Our target is a Bacillus aspartyl-phosphate phosphatase of the Spo0E family.

Target sequence: MLMAKLNDLIENKKLKLVELVKKHGFSHTKVLHLSQEIDKLINKYMIIKKEPYNSRVQSEQIHKINKENNLII

Starting minibinder: SPAWDPAPDEDLVRRFRAILAREMPRLRVRAVTIHRGIANPNRFLIRLLVEKKSGGIVPVDMLITAPGSEEAIARAAYNRARTILDAGRELLN

Here is the predicted structure of the unmutated complex.
Amino acid sequence: MLMAKLNDLIENKKLKLVELVKKHGFSHTKVLHLSQEIDKLINKYMIIKKEPYNSRVQSEQIHKINKENNLII
Amino acid sequence: SPAWDPAPDEDLVRRFRAILAREMPRLRVRAVTIHRGIANPNRFLIRLLVEKKSGGIVPVDMLITAPGSEEAIARAAYNRARTILDAGRELLN
């Protein structure tokens, strides 16, 4: 997926999150689910971003960190 | 049987509050609880009580899945909190 397309998707979902929080507050199920979805997308974005032109070494390091920590929601 | 360990995880709370204090120093945090899942010990139920600038308390509830060290779990909790709190900045006034 193009980095620009993924970033646009994340930003659009953040705008939707603003609407949902305003409508429902911080603790509504819809807010919890969308925030979870956004964090998964951000994690994907950060993994891809850390795979630059010299990606083989960095990809192995990022994969190891992500596997060990399974960060982000 | 309950889905969550009724005893809050005091070490995770301490770590999460430390990150909040460092990264969001203007956030008025009244209280935090973190409960580990019984069936899935990598799941956490988090309640953050925030004091509004105008007065009053706003609960922020989060459900995360985060394996790893307690520091990695606390960082994941912070990242989720930042996403939600940034989205609802107007509610904290």

Every structure and every change in binding here is computed, not measured in the lab.

We begin with R80Y. Arg80, on the binder's second helix, lies against target Ser35, Gln36 and Asp39 and forms a salt bridge with that aspartate. Following the change, the complex shows severely impaired predicted binding. No reliable binding arrangement emerges, plausibly because tyrosine has no positive charge to offer Asp39.

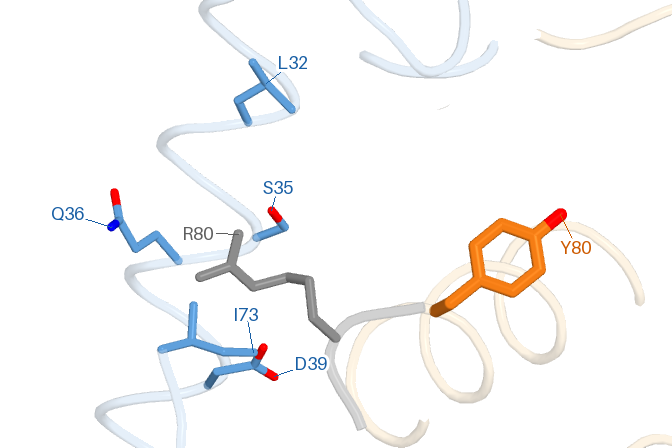
R80Y overlaid on the earlier pose, with the old side chain gray, the new one orange, and target residues, including Ser35, Gln36 and Asp39, blue. Throughout, dashed lines are the polar contacts of just the one model drawn; the description keeps to bonds found in a majority of the models.

Round two pairs V60K with T83N. Val60, on the binder's third strand, rests on target Phe26, while Thr83, on its second helix, grazes target Leu17, Ile38 and Ile42. Predicted affinity decreases sharply, and the binder's placement becomes uncertain. Both changes put polar groups beside greasy surfaces, so either could be responsible.

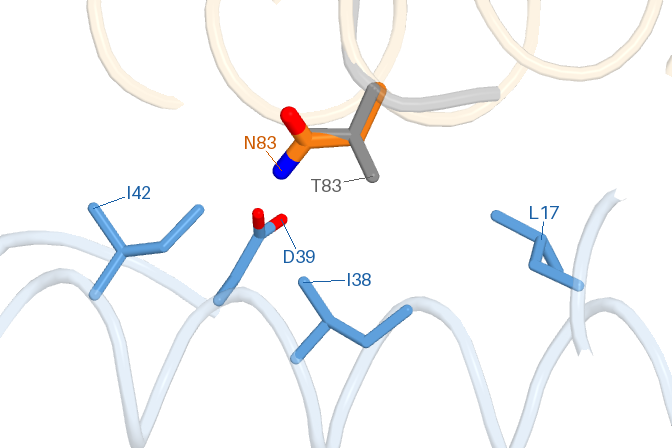
T83N overlaid on the earlier pose, near target Leu17, Ile38 and Ile42.

Next come I84F and L91E on that helix. Binder Ile84 touches target Phe26 and Ser35, and binder Leu91 touches target Val21 and Phe26. The variant is predicted to perform far worse than the working design. It has no dependable pose, perhaps through crowding by the ring or burial of the new charge.

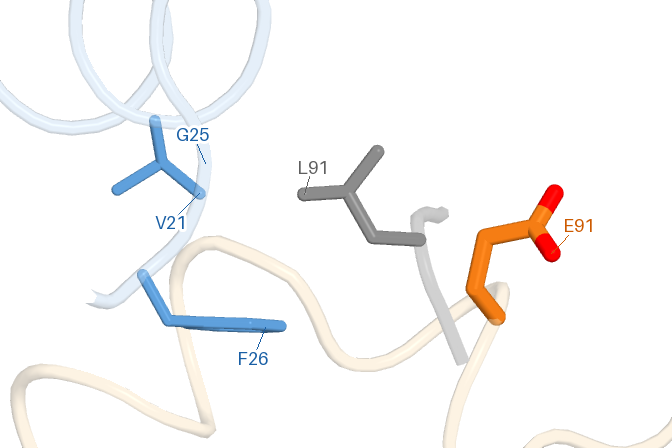
L91E overlaid on the earlier pose, near target Val21, Gly25 and Phe26.

Now take V60G alone, removing a binder side chain that meets target Phe26. The modelled complex shows greatly impaired binding and no settled geometry. Glycine probably gives up hydrophobic contact and loosens the strand as well.

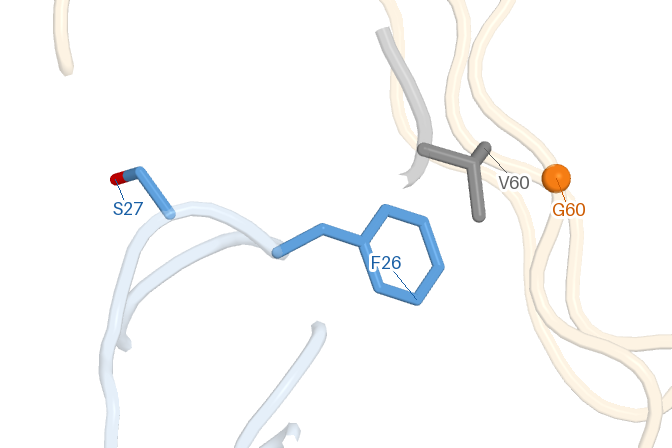
V60G beside target Phe26 and Ser27.

Round five combines R80W and L92Y, replacing the binder's partner for target Asp39 and a helix leucine that leans on target Phe26. Computed affinity falls steeply, with no trustworthy pose. The lost salt bridge is again a suspect, though the tyrosine may contribute.

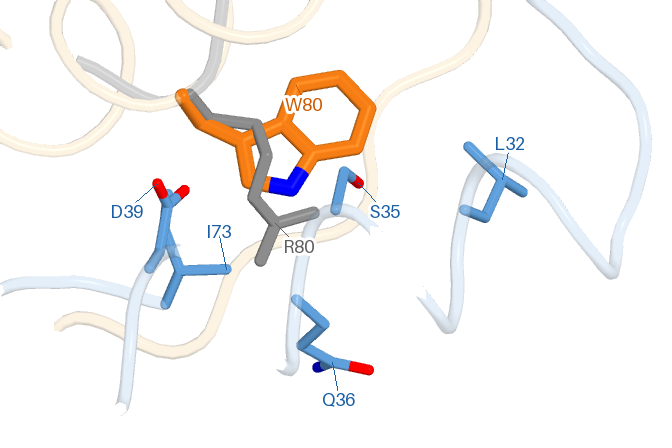
R80W overlaid on the earlier pose, near target Ser35, Gln36 and Asp39.

What about I84Y, where the binder's isoleucine meets target Phe26 and Ser35? This variant is expected to bind far worse than the working design. It cannot be placed with confidence, which suggests that a long, rigid ring is too much for this space.

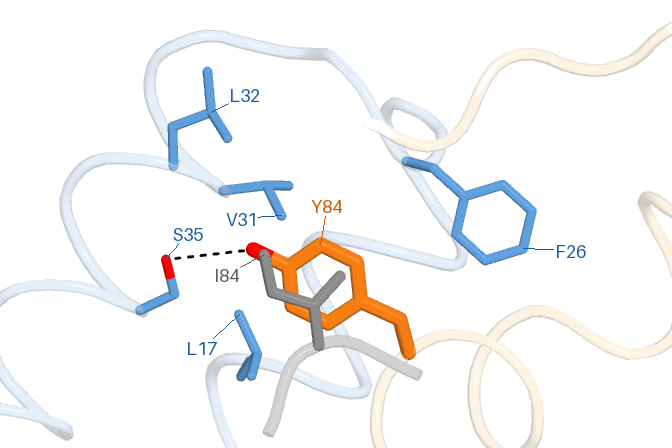
I84Y among target Leu17, Phe26, Val31 and Ser35.

A72L and A87P both fall in the binder's second helix. Ala72 has no lasting target contact, while Ala87 nestles against target Leu17 and Val18. The complex shows heavily impaired predicted binding, and its arrangement is unclear. Proline may distort the helix, although its effect is not isolated.

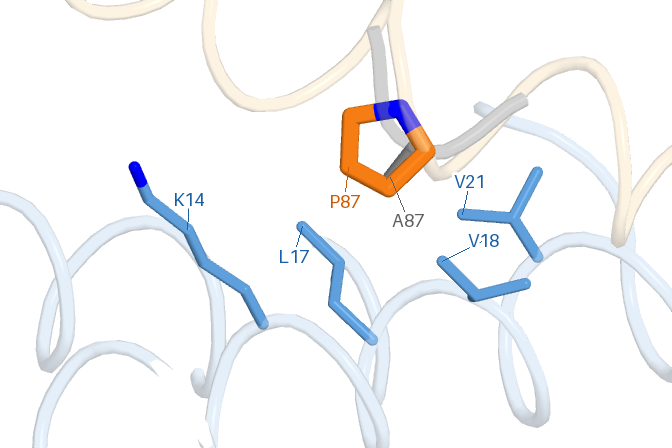
A87P overlaid on the earlier pose, near target Leu17 and Val18.

Round eight brings D11E and P59T. Asp11, in the binder's first helix, makes no steady contact, and Pro59, on its third strand, hydrogen-bonds through its backbone to target Ser27. Predicted affinity is maintained, and we keep the starting design. Glu11 stays out of contact and Thr59 makes the same bond, presumably because it needs only main-chain atoms.

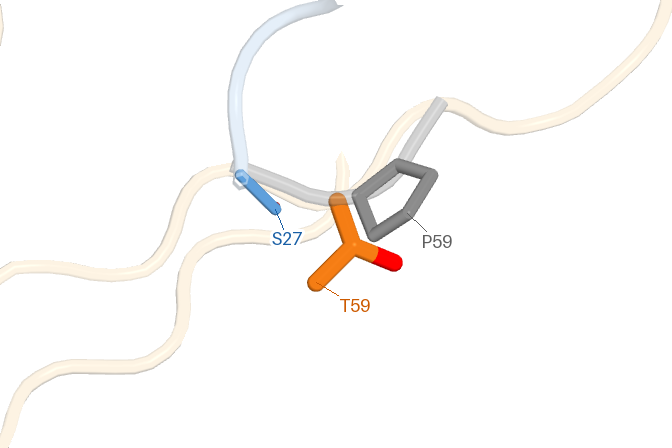
P59T beside target Ser27.

Then we have G68N and G88I. The binder's Gly68 sits in a loop without steady contact, and its helical Gly88 just brushes target Val21 and Phe26. In the prediction, the variant performs far worse than the working design and finds no clear pose. Isoleucine may prevent close approach, or the loop may need its glycine.

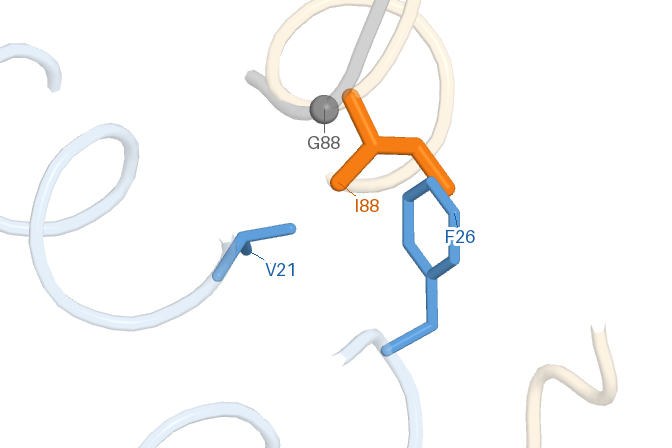
G88I overlaid on the earlier pose, near target Val21 and Phe26.

Round ten tests I64E with I84N. Binder Ile64, on the third strand, has no regular target partner, whereas Ile84 meets target Phe26 and Ser35. Modelled binding is badly impaired, leaving no convincing complex. Asparagine may be too polar here, and glutamate could disturb the binder's own fold.

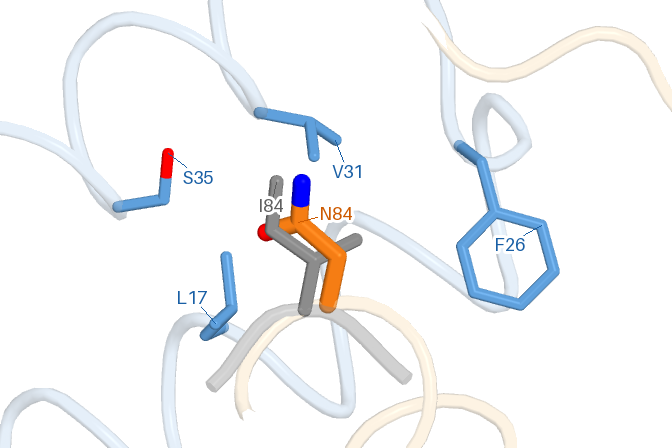
I84N overlaid on the earlier pose, near target Leu17, Phe26 and Ser35.

With R80E and L92Q, we revisit the binder's contacts to target Asp39 and Phe26, respectively. Expected affinity decreases greatly, and no pose is secure. Glutamate would likely repel Asp39, while glutamine offers the ring a less oily surface.

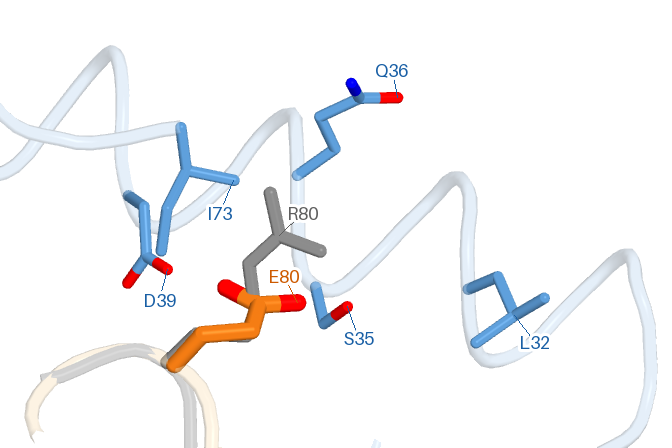
R80E overlaid on the earlier pose, near target Gln36 and Asp39.

Round twelve joins D61N to L92I. Asp61, on the binder's third strand, touches target Ser27 and hydrogen-bonds to it through backbone and side chain; binder Leu92 touches target Phe26. The variant is predicted to fare far worse than the working design. Without a reliable pose, contacts cannot tell us why such modest changes cost so much.

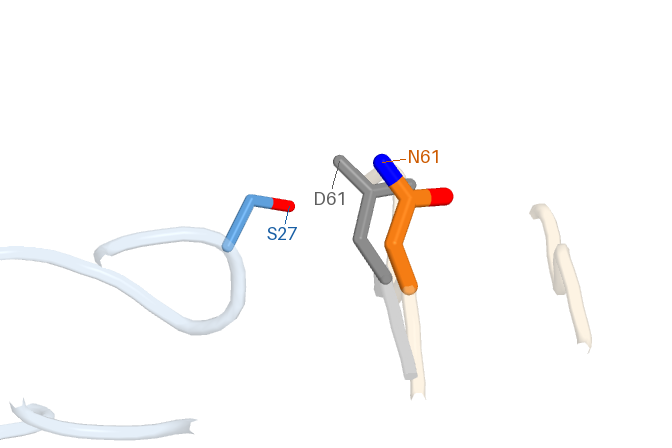
D61N beside target Ser27.

Now consider V58E, at a third-strand valine that lies on target Phe26. The complex shows improved predicted binding, and this becomes the working design. Binder Glu58 still lies on the ring, but the pose shifts, and binder Leu91 trades target Val21 for Gly25. Glutamate's methylenes may preserve the packing while its charge reaches water, though that does not really explain the gain.

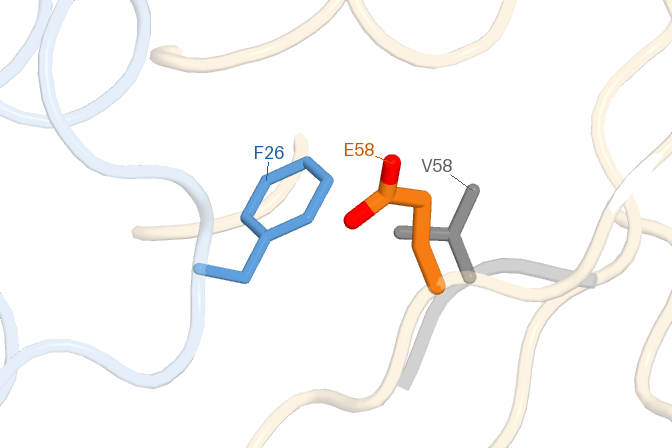
V58E beside target Phe26.

On that background comes V60F, at another binder valine touching target Phe26. Computed affinity drops a long way. Phe60 still meets the ring, but the binder moves. Its Glu58 gains a hydrogen bond to the target's Phe26 backbone, and its Arg80 and Thr83 make new contacts with target Ser35. Meanwhile its Leu63 loses a backbone hydrogen bond to target Gln36, and its Leu91 leaves target Gly25. The extra bulk seems to force a poorer fit.

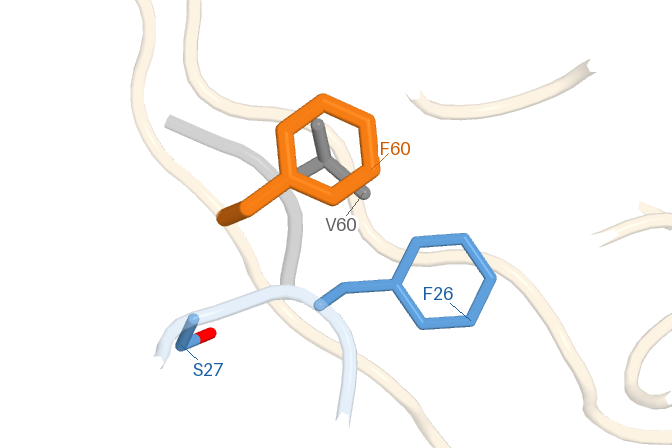
V60F near target Phe26 and Ser27, with the old binder overlaid on the new pose.

Round fifteen makes L85F and A87E in the binder's second helix. Leu85 contacts target Phe26, and Ala87 contacts target Leu17 and Val18. The modelled variant performs far worse than the working design, with no credible pose. Either a larger ring or a charge against hydrophobic residues could be the cause.

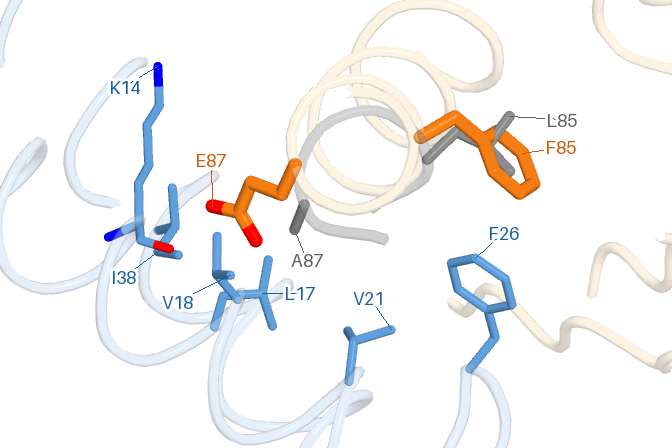
A87E and L85F overlaid on the earlier pose, near target Leu17, Val18 and Phe26.

Next are P59F and T83L. Binder Pro59 has its backbone bond to target Ser27, and binder Thr83 only skims target Leu17, Ile38 and Ile42. Predicted binding improves, so both changes join the working design. Phe59 hardly reaches the target, but Leu83 settles against target Lys14, Leu17, Ser35 and Ile38. As the pose shifts, binder Asp61 and Leu63 gain packing against target Ser27 and Gln36, respectively, and binder Leu91 returns from target Gly25 to Val21. Leucine plausibly fills an underused hydrophobic patch, but we cannot separate the two changes.

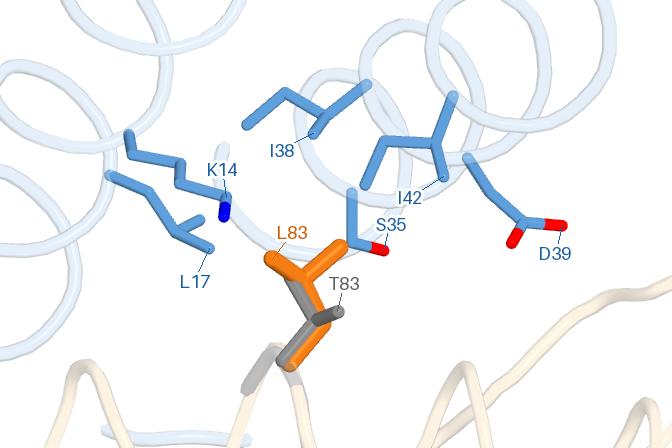
T83L among target Lys14, Leu17, Ser35 and Ile38.

Round seventeen tries F59Y and L63F on the binder's third strand. Phe59 grazes target Phe26 and Ser27, while Leu63 rests on target Leu32 and Gln36, with a backbone bond to the latter. Predicted affinity holds about level, and neither change is kept. In a shifted pose, Tyr59 bonds through its backbone to target Ser27, and Phe63 retains only its backbone bond. Binder Asp61 and Leu85 also lose their packing, so gains and losses may cancel.

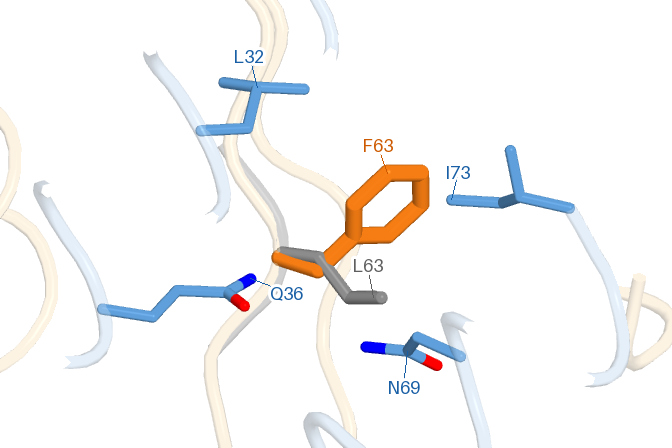
L63F near target Leu32 and Gln36, with the old binder overlaid on the new pose.

We turn to L49E and I84L. Leu49, on the binder's second strand, has no persistent target contact, and its Ile84 touches target Phe26 and Ser35. The variant is predicted to perform better than the working design and replaces it. Glu49 remains out of contact, while Leu84 keeps target Ser35 and exchanges Phe26 for Leu17. Leucine's different branching may suit this space and the helix, though Glu49 could contribute indirectly.

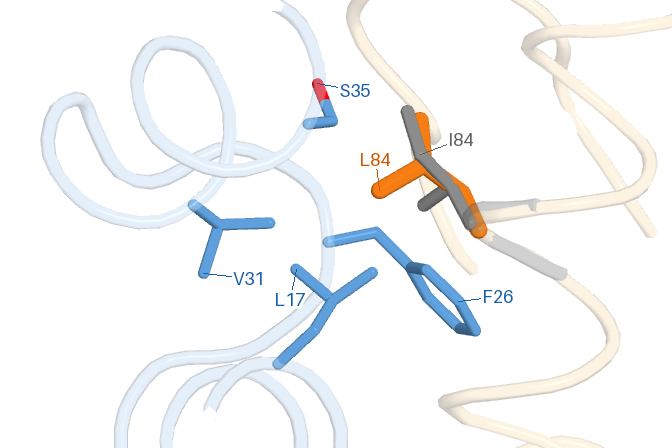
I84L among target Leu17, Phe26, Val31 and Ser35.

Round nineteen is D61S, at a binder aspartate now simply resting against target Ser27. The complex shows essentially unchanged predicted binding, so Asp61 stays. Binder Ser61 and Phe59 both form backbone hydrogen bonds to target Ser27, suggesting that the carboxylate is dispensable in this background.

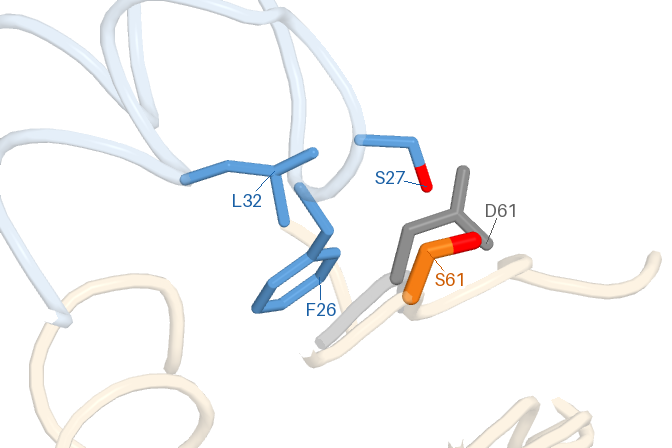
D61S near target Phe26, Ser27 and Leu32.

The best design therefore carries L49E, V58E, P59F, T83L and I84L. Its interface is confidently modelled, and it is predicted to bind far better than the start.

Final sequence: SPAWDPAPDEDLVRRFRAILAREMPRLRVRAVTIHRGIANPNRFLIRLEVEKKSGGIEFVDMLITAPGSEEAIARAAYNRARLLLDAGRELLN

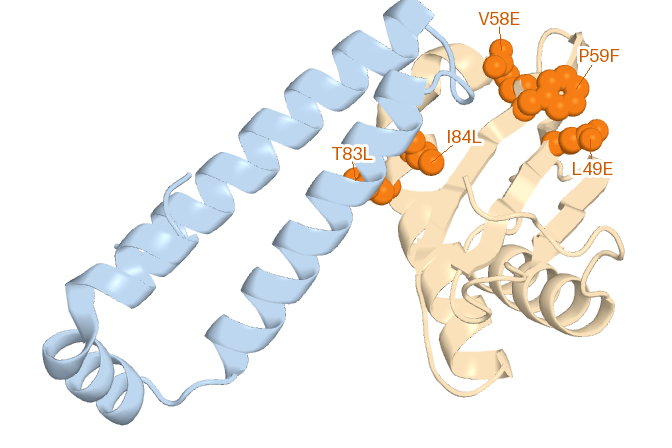
The final complex, with the target pale blue, the binder pale orange and the changed side chains as orange spheres.

So what does this target want? The predictions favor surrounding its Phe26 with binder Glu58, Val60, Leu85, Leu91 and Leu92. Size appears to matter at position 60, where both glycine and phenylalanine fall far short of valine. They favor arginine at binder position 80, opposite target Asp39, and aliphatic side chains around target Leu17: leucines at 83 and 84, each introduced alongside another change, and a small alanine at 87. Binder positions 59, 61 and 63, near target Ser27 and Gln36, are more tolerant, perhaps because they can bond through the backbone.

The predictions argue against replacing Arg80 with an aromatic or acidic residue, and against rings at 84. On the weaker evidence of paired changes, they also discourage charges at 60, 87 and 91, asparagine at 61, 83 or 84, proline at 87, added bulk at 85 or 88, and replacing Leu92.